Client: The target is the Holliday junction resolvase RusA: MNEVKIIIFDIPPSNNKYMGNSHSFHEYRVEKQKWEWLVRSAIKKRPNRPFKKAEVIIEYFFGDRKRRDPDNYSGKFLLDGLTKCGILEDDSFENIQLNLKGNYDKKNPRTEITVKEVN

The starting minibinder is: QLSFFFNGDYNRKNLKVLAEFVKEVLEDYDKKGEKSIYMKEFKSQGISVEDLRELFDYFKKLLSQ

Predicted structure:
Amino acid sequence: MNEVKIIIFDIPPSNNKYMGNSHSFHEYRVEKQKWEWLVRSAIKKRPNRPFKKAEVIIEYFFGDRKRRDPDNYSGKFLLDGLTKCGILEDDSFENIQLNLKGNYDKKNPRTEITVKEVN
Amino acid sequence: QLSFFFNGDYNRKNLKVLAEFVKEVLEDYDKKGEKSIYMKEFKSQGISVEDLRELFDYFKKLLSQ
């Protein structure tokens, strides 16, 4: 059984940030590329093959105690990054089970991801 | 193009991780040349060794400030 753990010292923006008309497509592309590189740089060891089936656990450590709803932090950029970096074969319902957890850490806001291969 | 990438907002902890990663890629290329798996991947995306050296220098400059 293979497992990948990564830590990124940032938290992706809420899904709501890019739903209005106040942001350009350029800004979305820049953020998507930022998160792809953050994921890529945080991987210490890639599996020999992308995981065909996996449990993906994303735990956010927010820097404040503002209310946040899990459906606004579904991990779109993170899952895309894990797929592009060869950790996941794909991020569809047939490939993954997604677990979202929220926590608080004012001194070290971060995102922790655990990807566990499933048979 | 790397210009998209440089416009991203990176905190200092992540800049250190990014710089170390690019350094490792460049060191692997120095040892293995075109056999480097990292360089095969980046070249397939249109990213050259020179692009990565420029990126490393940029991250080092930001970290020195």

Consultant: All structures and outcomes here come from computation, not from experiment.

Client: Compared with the starting design, does the binder mutation L18->N improve binding?

Consultant: No, predicted binding declines sharply. L18, in helix 2, rests against the target's W37 and L38, while the asparagine mutant has no reliably modelled pose. A polar amide probably suits that greasy patch poorly.

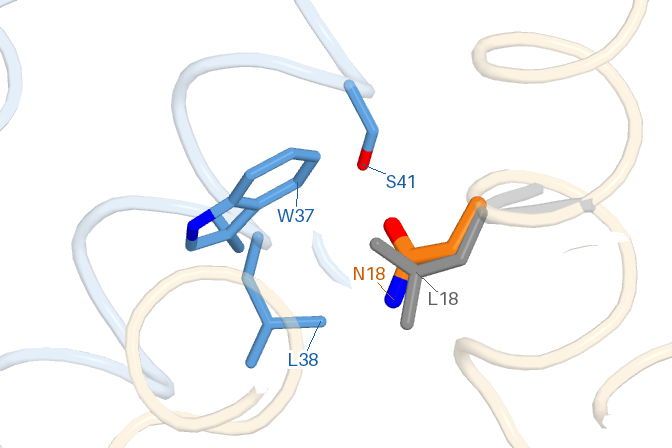
L18->N laid onto the earlier pose, with the old side chain gray, the new one orange, and target residues W37, L38 and S41 blue. Dashes in these pictures mark polar contacts in a single prediction; the discussion ignores those that don't recur across predictions.

Client: Does F5->L make the binder less effective?

Consultant: No, it is predicted to be far more effective, and becomes the current lead. In helix 1, F5 touches the target's W37. Leucine keeps that contact and adds packing and a backbone hydrogen bond with target Q33. The binder's Q1 and F4 also gain backbone hydrogen bonds to Q33, and its N7 meets target V30. The smaller side chain seems to let the helix settle closer.

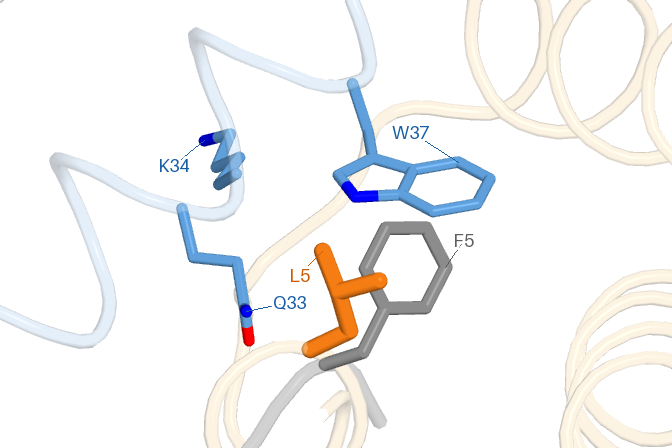
F5->L with target residues Q33, K34 and W37.

Client: Suppose F6->Y were present. Would this be a poorer binder?

Consultant: Yes, a poorer one in the model. Neither residue at this helix 1 position holds a lasting contact with the target. Binder F4 trades target R29 for K34 and W37, and both it and binder Q1 lose their hydrogen bonds to target Q33. The cost may be indirect, and comes despite a new salt bridge from binder E41 to target R40.

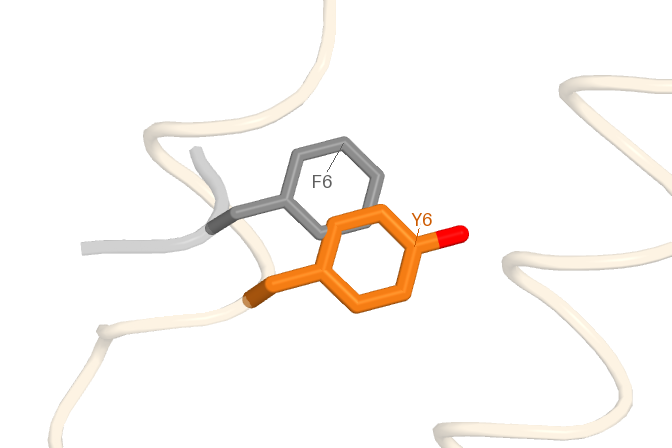
F6->Y, with no target residue near enough to draw.

Client: Do F4->H and L5->A together compromise binding relative to the current lead?

Consultant: Yes, they compromise predicted binding. F4 lies against the target's H26, R29, V30 and Q33, whereas histidine only grazes H26 and V30. Alanine still touches target Q33 but loses W37, and the backbone hydrogen bonds to Q33 disappear. Helix 1 probably gives up too much nonpolar surface, though neither mutation can be blamed alone.

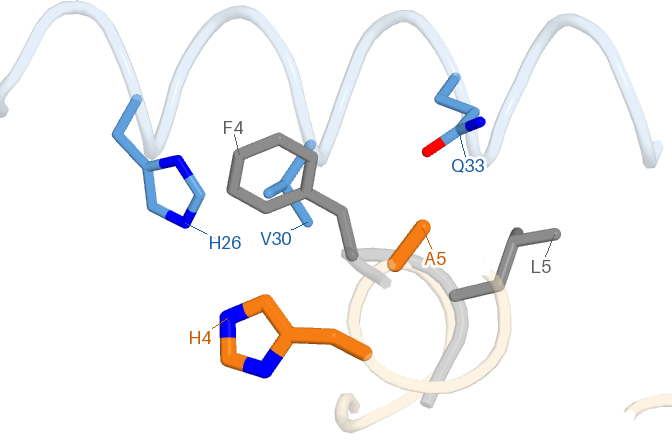
F4->H and L5->A, the old binder laid onto the new pose, with target H26, V30 and Q33.

Client: Does the N11->I mutant improve on the current lead?

Consultant: No, computed binding falls steeply. From a loop, N11 hydrogen-bonds to the backbone of target F9. Isoleucine's side chain cannot do that, and instead leans on target F9 and K44 in a shifted pose. That packing apparently cannot replace a directional bond.

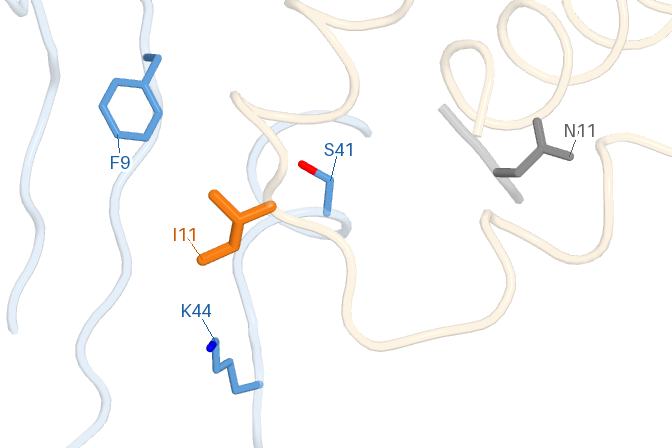
N11->I, the old binder laid onto the new pose, with target F9, S41 and K44.

Client: Does K13->I render the binder less effective?

Consultant: Yes, far less effective, by prediction. K13, in helix 2, lies against target F9 and hydrogen-bonds to target N108. Isoleucine touches target S41 instead, and the binder moves, losing hydrogen bonds to target Q33. Lysine likely fits because it combines a long nonpolar stem with a polar tip.

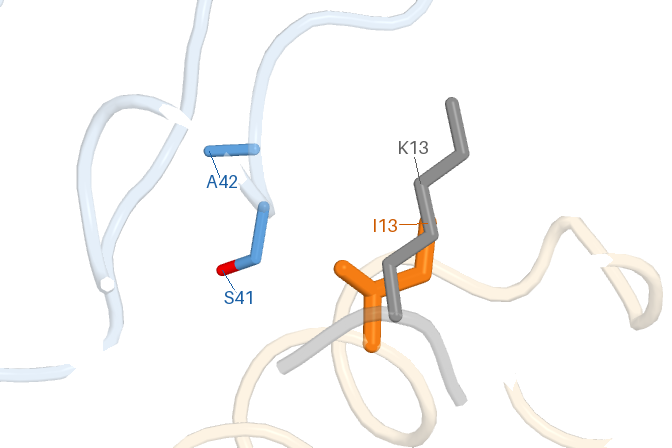
K13->I, the old binder laid onto the new pose, with target S41 and A42.

Client: Suppose L2->I and K60->I were both present. Would binding be poorer?

Consultant: No, it is predicted to be better, and both join L5 in the current lead. Loop position 2 contacts target W37 before and after, while position 60, in helix 4, has no stable target contact either way. Binder E41 gains a salt bridge to target R40. Isoleucine may fit the tryptophan better, but the contacts don't settle which mutation helps.

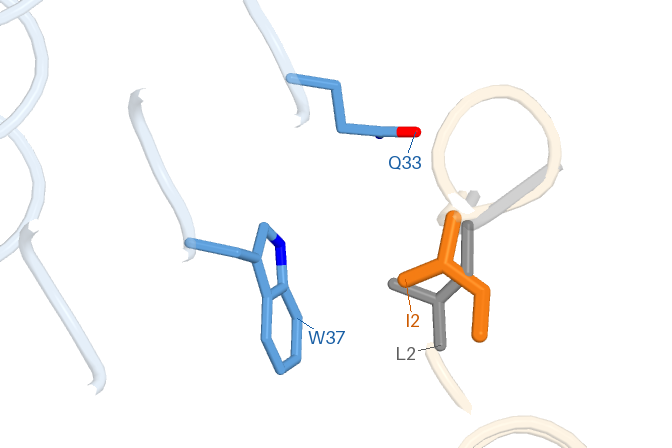
L2->I with target residues Q33 and W37.

Client: Does E41->Y compromise binding relative to this new lead?

Consultant: Yes, severely, in the prediction. E41, in helix 3, forms salt bridges with the target's R40 and R46. Tyrosine lies against R40 and hydrogen-bonds to it, but has no charge and loses R46. These arginines seem to call for an acidic partner.

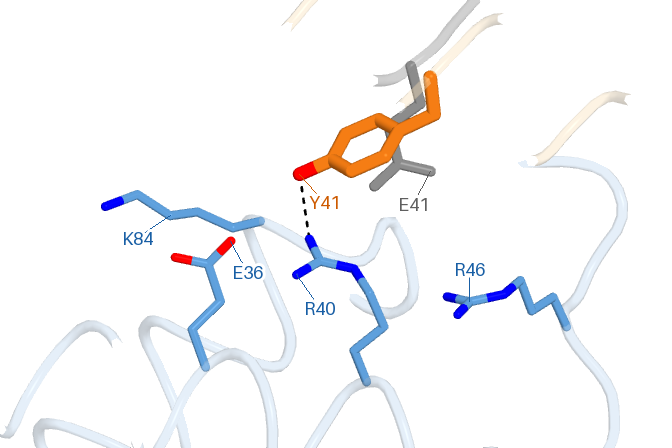
E41->Y with target residues E36, R40, R46 and K84.

Client: Does E41->N improve binding?

Consultant: No, expected binding declines greatly. The model cannot place this mutant with confidence, so its contacts are unknown. Asparagine is neutral, like tyrosine, which again suggests that charge pairing with target R40 and R46 matters.

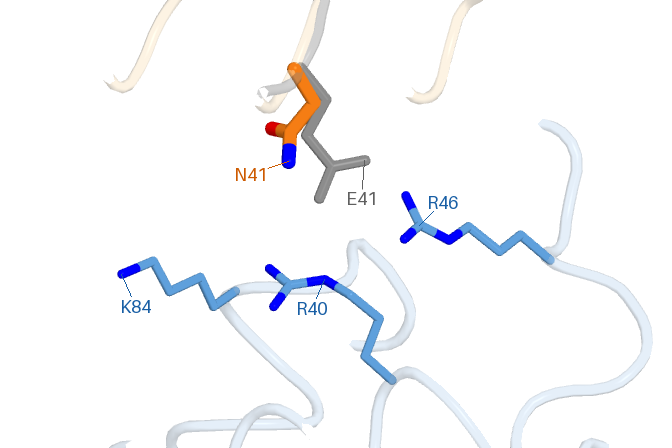
E41->N laid onto the earlier pose, with target R40, R46 and K84.

Client: Do F21->V and F42->I make the binder less effective?

Consultant: Yes, much less effective, as modelled. F21 in helix 2 and F42 in helix 3 both press on the target's W37 and R40, and F21 also reaches target S41. No dependable pose emerges for the mutant. Smaller, branched side chains probably cannot cover what the rings cover.

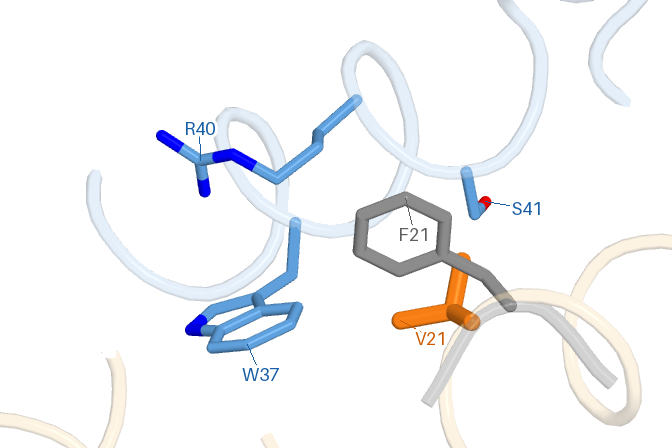
F21->V with target residues W37, R40 and S41.

Client: Suppose F21->V came with L55->I instead. Would that be a poorer binder than the current lead?

Consultant: Yes, a far poorer one is predicted, again with no trustworthy pose. L55, in helix 4, shares target W37 with F21 in the lead. Both paired mutants carry F21->V, making it the natural suspect, but it is never tested alone.

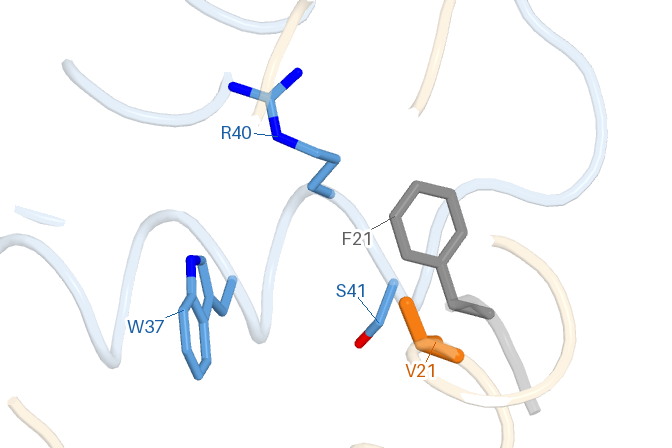
F21->V in this mutant, with target W37, R40 and S41.

Client: Does I2->E compromise binding?

Consultant: Yes, computed binding suffers badly. I2 sits against target W37, while glutamate finds no lasting partner. Nearby, binder Q1 loses its bond to target Q33, and binder F4 leaves target H26 and R29. A charge in place of a hydrophobic contact probably loosens this end of the binder.

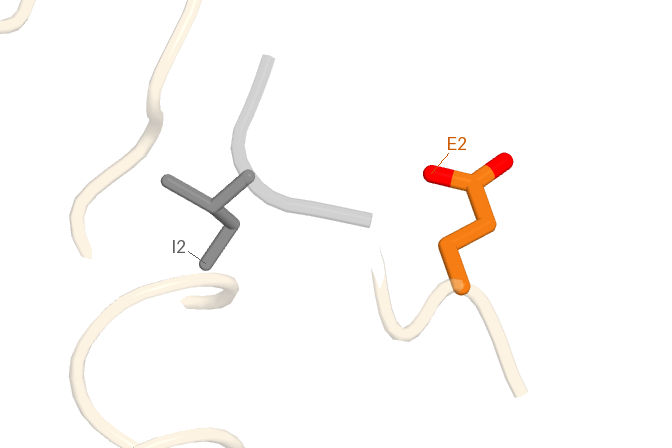
I2->E, the old binder laid onto the new pose, with no target residue in drawing range.

Client: Compared with the current lead, does S3->T improve binding?

Consultant: No, predicted binding declines. S3, in helix 1, only brushes target Q33, and threonine makes no persistent contact. So small a change in contacts doesn't explain the loss.

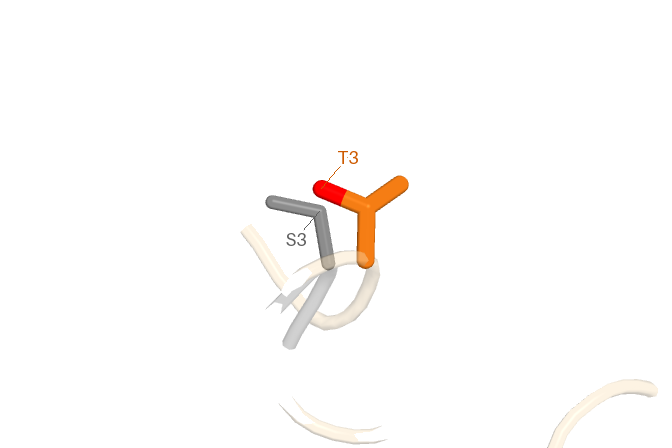
S3->T, with no target residue close enough to show.

Client: Does I60->E render the binder less effective?

Consultant: No, it is modelled as about equally effective, and the lead keeps I60. Neither residue engages the target from helix 4. This tolerance hints that L2->I drives the earlier gain, without proving it.

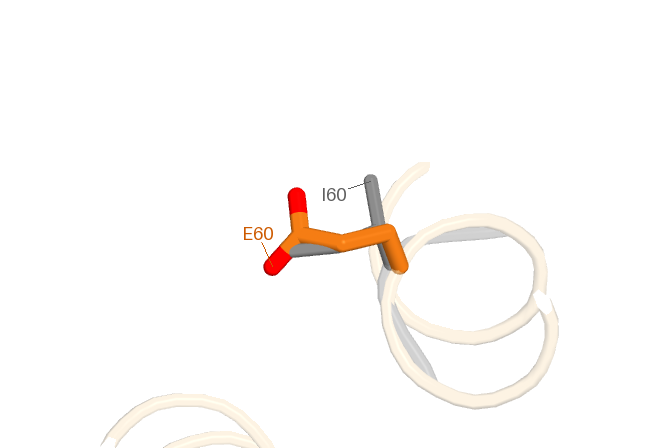
I60->E, with no target residue near enough to draw.

Client: Suppose N14->L and L18->M were present. Would the binder be poorer?

Consultant: Yes, far poorer in the prediction. N14, in helix 2, hydrogen-bonds to the backbone of target F9 and nestles against F9 and L38. Leucine touches target D10 and L38 but forfeits that bond. Methionine at 18 keeps target L38 and loses W37. Either loss could matter, and the pair doesn't separate them.

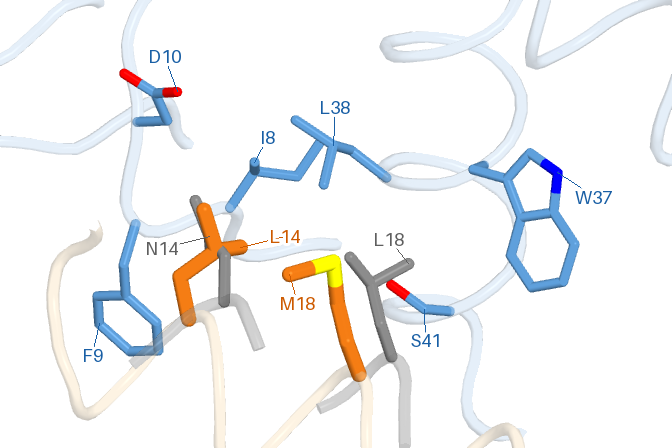
N14->L and L18->M with target I8, F9, D10, W37, L38 and S41.

Client: Does L5->F compromise binding relative to the current lead?

Consultant: Yes, it greatly compromises modelled binding. Restoring phenylalanine keeps target W37 but gives up leucine's packing and backbone hydrogen bond with target Q33. The binder's Q1, I2 and F4 lose contacts too, supporting the idea that a ring here is too bulky for helix 1 to seat well.

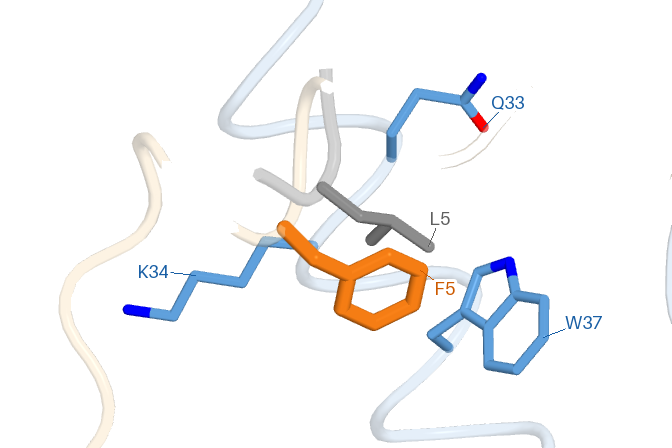
L5->F with target residues Q33, K34 and W37.

Client: Does N14->D improve binding?

Consultant: No, predicted binding drops steeply, and the pose becomes uncertain. Aspartate has nearly asparagine's shape, but is charged and lacks its hydrogen-bond donor. N14 therefore probably donates to the backbone of target F9, and the nearby target D10 may also repel an acid.

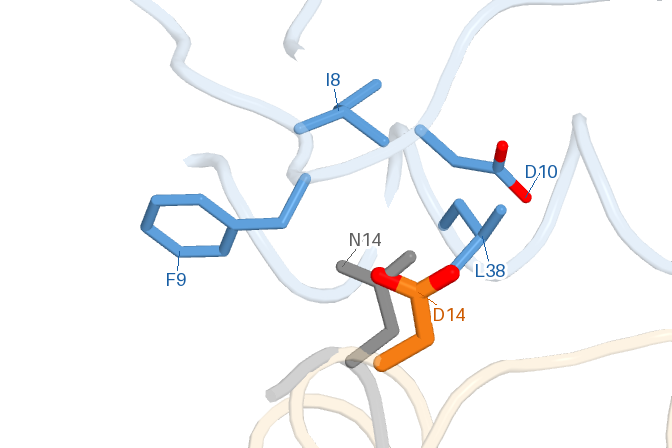
N14->D laid onto the earlier pose, with target I8, F9, D10 and L38.

Client: Does N11->I, now alongside I2 and I60, make the binder less effective?

Consultant: Yes, it is again predicted to be far less effective. The bond to the backbone of target F9 disappears, and this time isoleucine has no settled contact. The pose moves, and binder F4 loses target H26 and R29, suggesting that N11 helps align the whole binder.

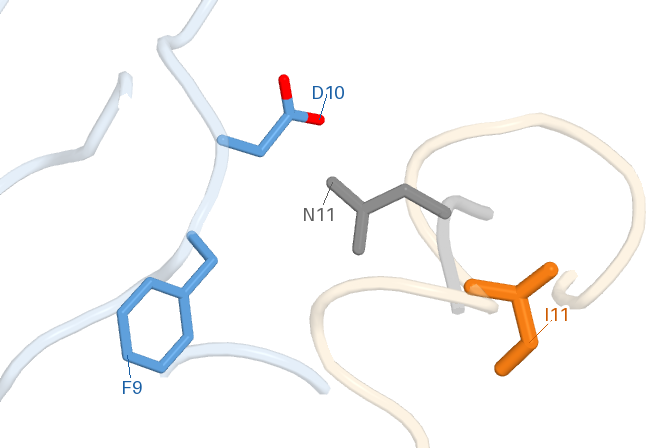
N11->I with target residues F9 and D10.

Client: Suppose F4->W were present. Would this be a poorer binder?

Consultant: Yes, a poorer one, as computed. Tryptophan retains the backbone hydrogen bond to target Q33 but loses phenylalanine's packing against H26, R29, V30 and Q33. Binder I2 also leaves target W37, although binder L5 and F6 gain contacts with it. The larger ring probably doesn't fit this surface.

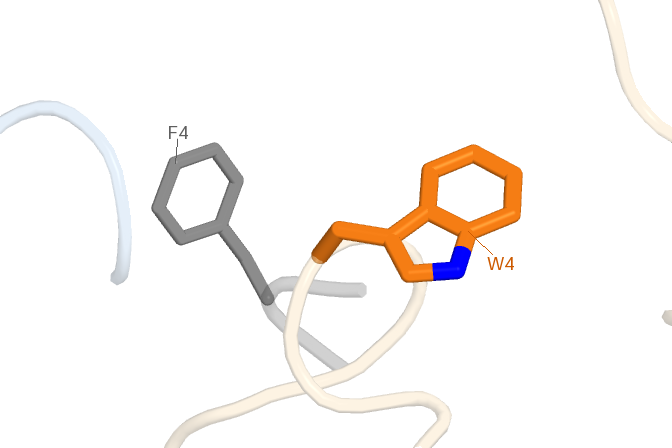
F4->W, the old binder laid onto the new pose, with no target residue in drawing range.

Client: Which design is best overall?

Consultant: The one carrying F5->L, L2->I and K60->I, predicted to bind far better than the start, with a confidently modelled interface: QISFLFNGDYNRKNLKVLAEFVKEVLEDYDKKGEKSIYMKEFKSQGISVEDLRELFDYFIKLLSQ

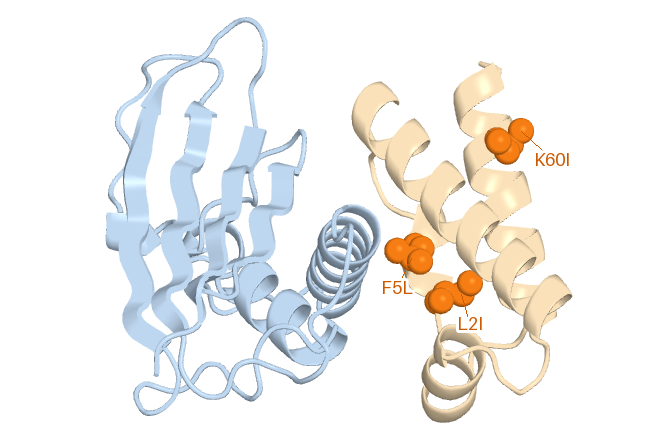
The final complex, with the target pale blue, the binder pale orange, and side chains that differ from the start as orange spheres.

Client: What does this target want from a binder?

Consultant: The predictions favor a hydrophobic enclosure around target W37, built from the binder's I2, L5, L18, F21, F42, L52 and L55. Leucine is preferred to phenylalanine at 5, and phenylalanine to tryptophan at 4, where the binder covers target H26, R29 and V30 beside the backbone hydrogen bonds to Q33.

Around that core, they favor specific polar binder residues: asparagines at 11 and 14 for the backbone of target F9, lysine at 13 for target F9 and N108, and glutamate at 41 for target R40 and R46. Binder position 60 accepts either isoleucine or glutamate.

They disfavor replacing those polar anchors with hydrophobic residues, neutralizing 41, or placing an acid at 2 or 14 or an amide at 18. Shrinking the rings at 21 and 42 also looks costly, though only paired mutations show it. Even conservative changes at binder positions 3 and 6, which have little or no target contact, weaken predicted binding.